Mutating a minibinder against an Aneurinibacillus migulanus response regulator

The target is a response regulator transcription factor from Aneurinibacillus migulanus, possibly just one domain of it.

Target sequence: MSMYFNFSQYTVKYRSKILSLYPKEFILLHFLYLHQGQSFSREQLLDHVWKMESPSARTVDDYIYRLRKKFEK

Starting binder sequence: MKRRYDMYIGLPLEVVLDGGFPIPQIVIEEDEEKKTITARFEFNGKVYTLTFPEDVSQKEINKEVLKAYAEAVKEALEEENQ

Modelled complex:
């Protein structure tokens, strides 16, 4: 079993669910999925996912909160 | 003196399939007086705390946190089946 990422639609298939994500939510989830078992600070996540955009570190928390809500039933 | 910082960790797929959230937060707290480092996470309304010596590596912290998180997820799954 695996998590399937659709880069054209920003959707993730997970068991019997299909989740539609905003682009940054999708990129964030995919990054952490590729780096399973590794931990990252907010600043590191900003550097890898938001790169040149340089939003506040609270942006990371907001996006992870949104992802958590989408993974809840 | 205590220093606190938050990190996010990517769960292995098998833990996510058992009901874990793919990107849990862990709180690292360094305590200079006690010469310890703690890693704390929350799952299903419960708080789990691991204590390490101050010279522990982040790699070892991550490994032990993932083990504890996987155990917590399995325990919750077993409660559902009772």
């Amino acid at each position: 079993m695996s998590m399937y990422f659709n880069f054209s639609q920003y959707t993730v298939k997970y068991r019997s669910k299909i989740l539609s994500l905003y682009p940054k939510e999708f990129i964030l989830l995919h990054f952490l999925y590729l780096h399973q078992g590794q931990s990252f600070s907010r600043e590191q996540l900003l550097d890898h996912v938001w790169k040149m955009e340089s939003p506040s570190a609270r942006t990371v928390d907001d996006y992870i909160y949104r992802l958590r809500k989408k993974f809840e039933k | 003196m205590k220093r606190r910082y938050d990190m996010y960790i990517g769960l292995p797929l098998e833990v996510v399939l058992d009901g874990g959230f793919p990107i849990p937060q862990i709180v690292i707290e360094e305590d200079e007086e006690k010469k310890t480092i703690t890693a704390r996470f929350e799952f299903n309304g419960k708080v789990y705390t691991l204590t390490f010596p101050e010279d522990v590596s982040q790699k070892e912290i991550n490994k032990e946190v993932l083990k504890a998180y996987a155990e917590a997820v399995k325990e919750a799954l077993e409660e559902e089946n009772q």

All structures and binding changes here are computational predictions, not experimental observations.

Round 1 mutates binder Gln25 to Pro, in the second strand, where the glutamine only grazes target Arg42. The mutation is a predicted loss for binding, so the starting design remains the parent, the best design so far. The variant cannot be placed reliably on the target. Proline lacks a backbone NH and may disturb the strand.

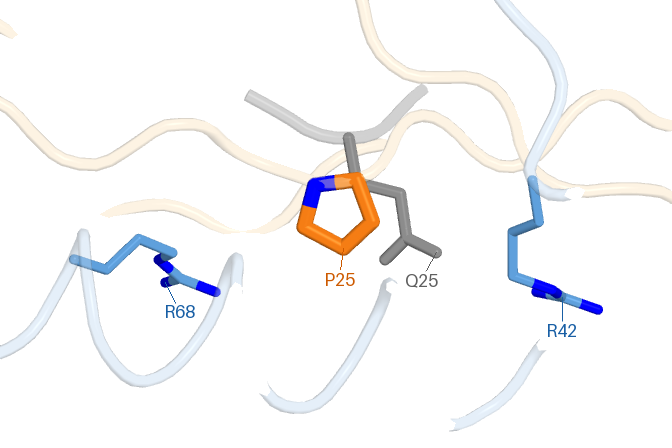
Gln25 to Pro near target Arg42 and Arg68, with the old side chain gray, the new one orange and target residues blue. Only one of the repeated predictions is pictured each time, with dashes for its possible hydrogen bonds; a bond that most other predictions lack is treated as absent in the text.

Round 2 changes Gln58 to Glu in the binder's helix, where the glutamine hydrogen-bonds to target Ser39. With this mutation, the predicted affinity falls, and the parent stays. No dependable bound structure emerges. The two side chains are similar in shape, so the negative charge may be the problem.

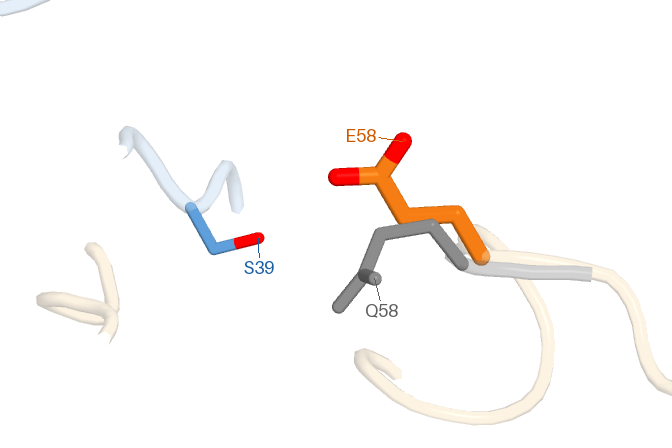
Gln58 to Glu beside target Ser39, with the variant laid onto the parent's pose.

Round 3 combines Ile9 to Leu, Phe21 to Ser and Asn62 to Ile in the binder. Ile9, in the first strand, rests on target Gly37 and Ser39. Phe21, in a loop, lies against target Ile64, Leu67, Arg68 and Phe71, and Asn62, in the helix, hydrogen-bonds to target Ser39. With all three, modelled binding weakens sharply, and none is kept. The binding mode becomes uncertain. Removing the aromatic ring is a plausible cause, but the mutations cannot be separated.

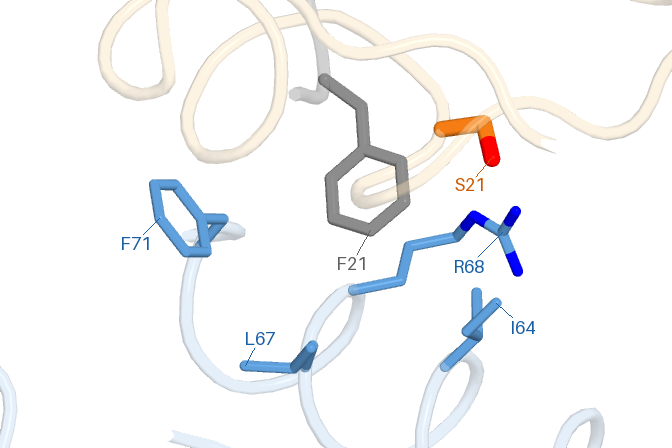
Phe21 to Ser among target Ile64, Leu67, Arg68 and Phe71, with the variant laid onto the parent's pose.

Round 4 mutates binder Phe21 to Glu, at the same largely hydrophobic patch on the target's helix. This is a computed loss for binding and is dropped. The complex is poorly defined. Glutamate could in principle pair with target Arg68, but probably pays too much to shed water beside the nonpolar residues.

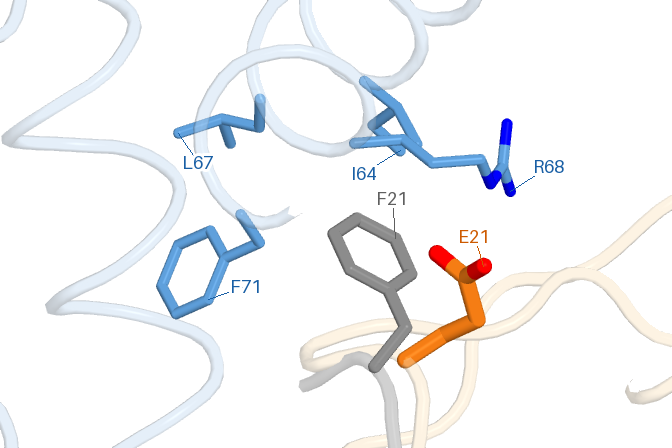
Phe21 to Glu among target Ile64, Leu67, Arg68 and Phe71, with the variant laid onto the parent's pose.

Round 5 changes Pro12 to Arg, at a binder loop position that brushes target Gln36. With arginine, the expected affinity falls, and the parent is retained. The variant has no trustworthy placement. So light a contact explains little, though proline's rigidity may help shape the loop.

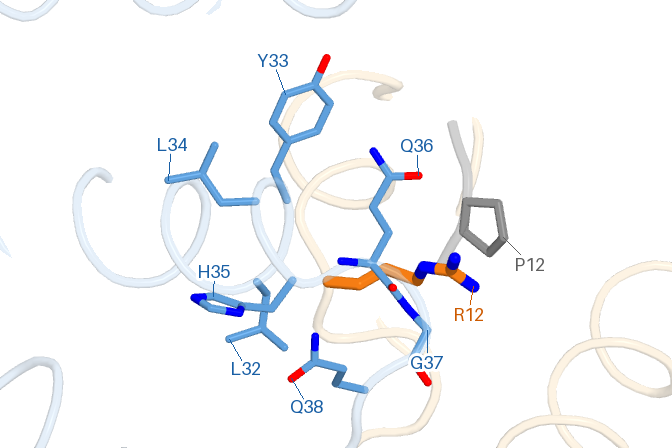
Pro12 to Arg near target residues Leu32 through Gln38, with the variant laid onto the parent's pose.

Round 6 mutates binder Gln58 to Arg, replacing the side chain that hydrogen-bonds to target Ser39. With this mutation, predicted binding holds about steady, and the parent is unchanged. Arg58 makes no lasting contact with the target, while binder Leu13 picks up target Met1. The glutamine's hydrogen bond appears dispensable.

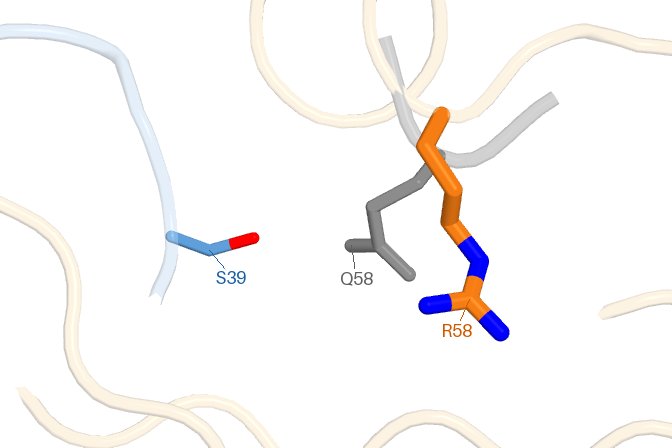
Gln58 to Arg beside target Ser39.

Round 7 changes binder Phe21 to Met, over target Ile64, Leu67, Arg68 and Phe71. It is a predicted loss for binding, so Phe21 stays. The variant finds no convincing position on the target. Hydrophobicity alone seems insufficient, perhaps because a flexible chain cannot stand in for a flat, rigid ring.

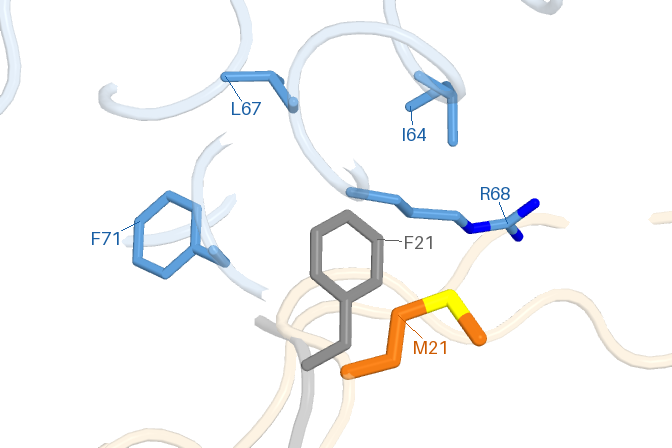
Phe21 to Met among target Ile64, Leu67, Arg68 and Phe71.

Round 8 combines Asp6 to Glu, Tyr8 to Thr and Pro22 to Glu in the binder. In the first strand, Asp6 forms a salt bridge with target Arg42. Tyr8 pairs its backbone with target Phe40, contacts Leu45, Val60 and Ile64, and hydrogen-bonds to Asp61. Pro22, in the loop, touches target Leu29 and Phe71. With these mutations, the computed affinity falls, and all are discarded. The complex is again uncertain. Threonine's short reach or a charge in place of Pro22 could be responsible, but neither is isolated.

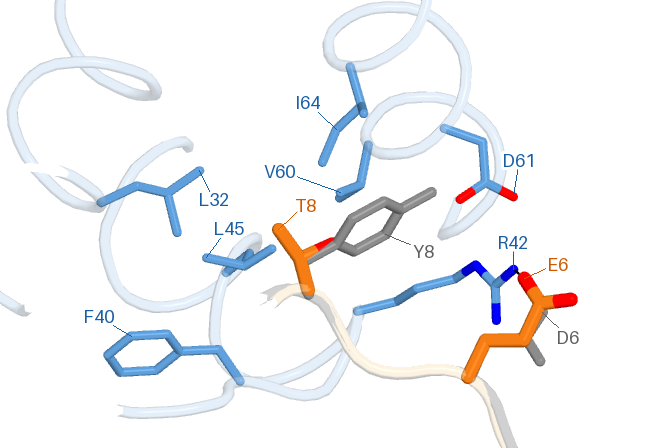
Tyr8 to Thr and Asp6 to Glu near target Phe40, Arg42, Leu45, Val60, Asp61 and Ile64.

Round 9 mutates binder Phe21 to Gln, at the patch around target Ile64 and Phe71. With glutamine, modelled binding weakens, and the parent stands. No reliable arrangement is found. A neutral amide also falls short, which suggests that glutamate's charge is not the whole story in round 4.

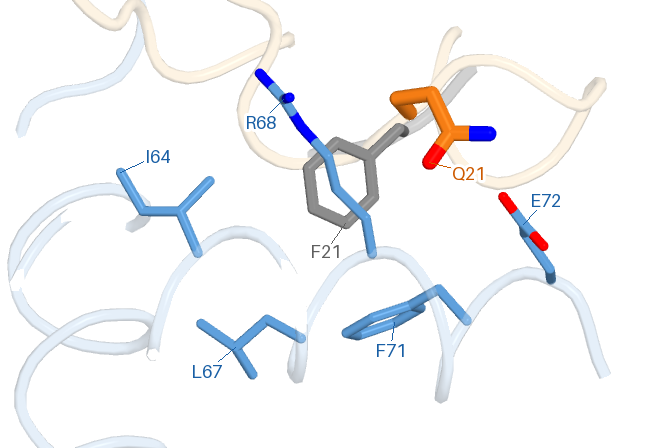
Phe21 to Gln near target Ile64, Leu67, Arg68, Phe71 and Glu72.

Round 10 combines Asp6 to Met, Leu11 to Ser and Asn62 to Ser in the binder. Asp6 pairs with target Arg42, the loop residue Leu11 skims target Gln36, and Asn62 hydrogen-bonds to target Ser39. The set is an expected loss for binding and is not kept. How it would dock is unclear. Methionine cannot form the salt bridge, though either serine could also contribute.

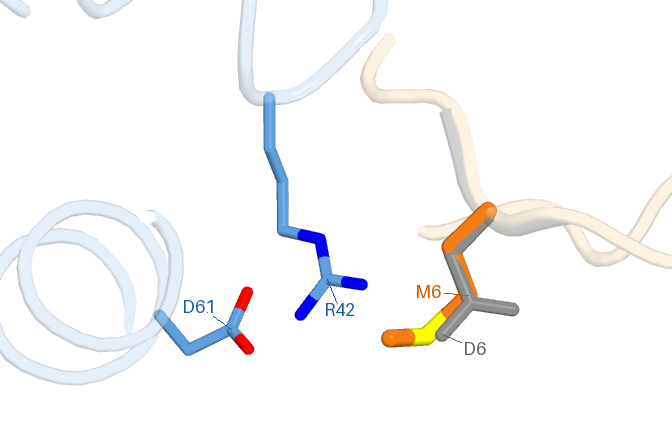
Asp6 to Met near target Arg42 and Asp61.

Round 11 changes binder Gln58 to Ile, at the helix position that hydrogen-bonds to target Ser39. With isoleucine, the predicted affinity rises greatly, and this variant becomes the parent. Ile58 itself only grazes Ser39, but contacts shift elsewhere. Binder Ile9 gains target Gln38, and binder Leu13 gains target Met1 and Tyr14 while losing its backbone hydrogen bond to Gln36. Binder Pro22 and Ile23 both leave target Leu29. The benefit may be indirect, with a compact nonpolar side chain seating the binder in a way that Gln, Glu and Arg do not.

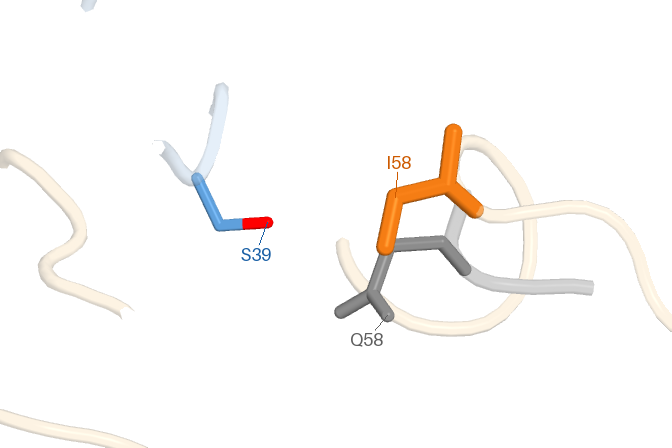
Gln58 to Ile beside target Ser39.

Round 12 mutates binder Ile9 to Met, where the isoleucine now lies along target Gly37, Gln38 and Ser39. With methionine, computed binding improves, and the mutation joins the parent. Met9 touches the same residues, so the contacts do not explain the gain. Its longer, flexible chain may fit this stretch of target strand more closely.

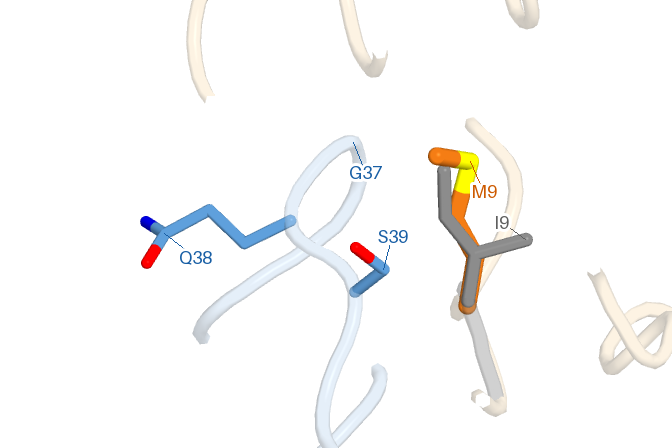
Ile9 to Met along target Gly37, Gln38 and Ser39.

Round 13 changes binder Phe21 to Tyr, with the ring still set against target Ile64, Leu67, Arg68 and Phe71. This is a large predicted loss for binding and is dropped. Tyr21 keeps only Arg68. The added hydroxyl probably lacks room or a polar partner, and displaces the ring from the hydrophobic residues.

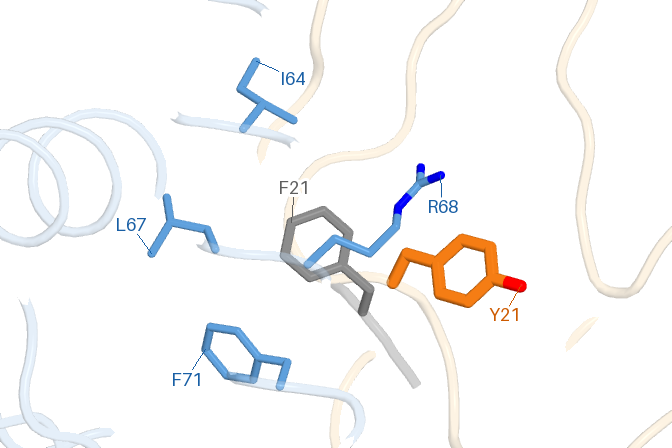
Phe21 to Tyr among target Ile64, Leu67, Arg68 and Phe71.

Round 14 mutates Met7 to Trp in the binder's first strand, where the methionine covers target Ser39, Phe40 and Ser41. With tryptophan, the modelled affinity falls, and the parent is retained. Trp7 touches the same residues and binder Tyr8 gains target Arg42, but binder Met9 loses target Ser39. The bulky ring may crowd its neighbor along the strand.

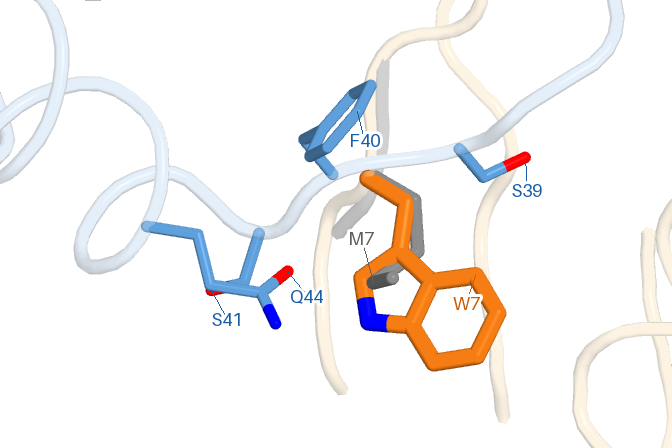
Met7 to Trp near target Ser39, Phe40, Ser41 and Gln44.

Round 15 combines Asp6 to Glu, Met7 to Arg and Ala76 to Tyr in the binder. Asp6 pairs with target Arg42, Met7 covers target Ser39 through Ser41, and Ala76, in the helix, has no stable target contact. With all three, predicted binding improves, and they are carried into the parent. Glu6 keeps the salt bridge, though it no longer lies against Arg42. Arg7 gives up Ser41, stays against Ser39 and Phe40, and hydrogen-bonds to Gln44 and to both the backbone and side chain of Ser39. Tyr76 stays off the interface. The new hydrogen bonds are a plausible explanation, but no single mutation can take the credit.

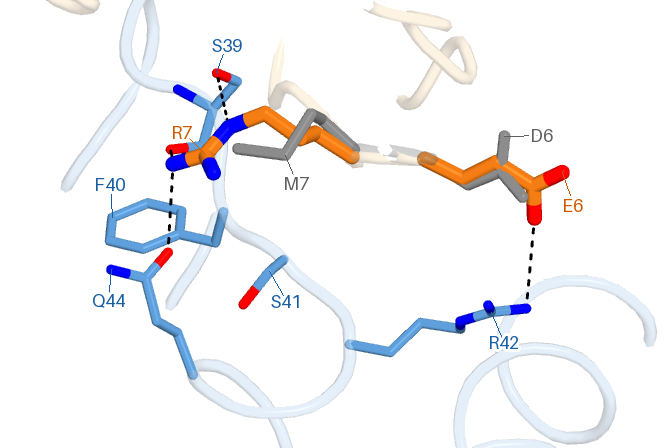
Met7 to Arg and Asp6 to Glu near target Ser39, Phe40, Ser41, Arg42 and Gln44.

Round 16 makes Gln25 to Pro on the current parent, where this binder glutamine has no persistent target contact. The mutation is a large computed loss for binding and is discarded. Pro25 does not engage the target either, but binder Leu17 loses its backbone hydrogen bond to target Arg15. As in round 1, proline may distort the strand, here with effects reaching the preceding loop.

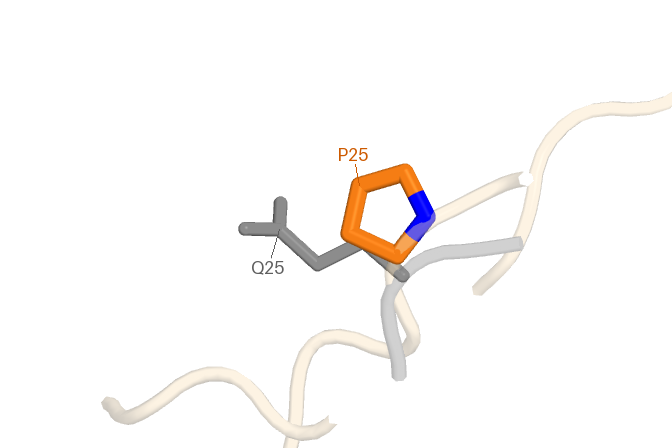
Gln25 to Pro, with no target residue close enough to be drawn.

The best design overall comes from round 15 and carries Glu6, Arg7, Met9, Ile58 and Tyr76. It is predicted to bind far better than the starting design, with a confidently modelled interface.

Final binder sequence: MKRRYERYMGLPLEVVLDGGFPIPQIVIEEDEEKKTITARFEFNGKVYTLTFPEDVSIKEINKEVLKAYAEAVKEYLEEENQ

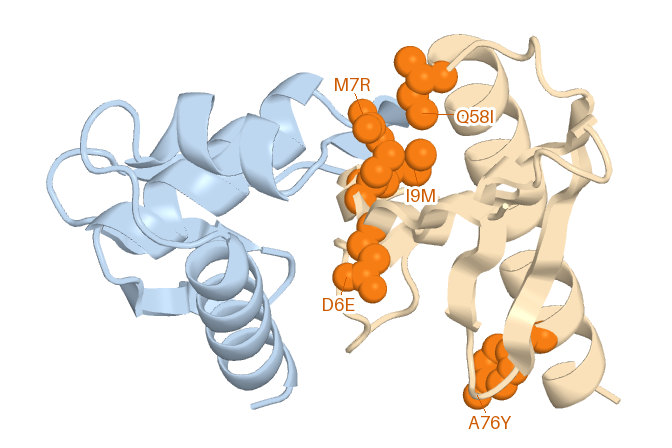
The final complex, with the target pale blue, the binder pale orange and side chains that differ from the start as orange spheres.

The predictions favor a binder whose first strand pairs with the target's Gly37 to Phe40 stretch, through the backbones of binder Tyr8 and Gly10. Tyr8 also reaches target Leu45, Val60, Ile64 and Asp61, though it is never mutated alone. Methionine is preferred to isoleucine at binder position 9. An acid at 6 facing target Arg42 and an arginine at 7 facing target Ser39 and Gln44 both belong to the best design, without separate evidence for either.

In the binder's loop, the predictions favor phenylalanine at 21, against target Ile64, Leu67, Arg68 and Phe71, with Pro22 and Ile23 extending the nonpolar surface. Binder Leu13 lies against the target's N-terminus and Tyr14, and binder Asp18 pairs with target Arg15. In the binder's helix, isoleucine is favored at 58, while Asn62 keeps a hydrogen bond to target Ser39. The predictions argue against Glu, Gln, Met or even Tyr at 21, tryptophan at 7, arginine at 12, glutamate at 58 and proline at 25.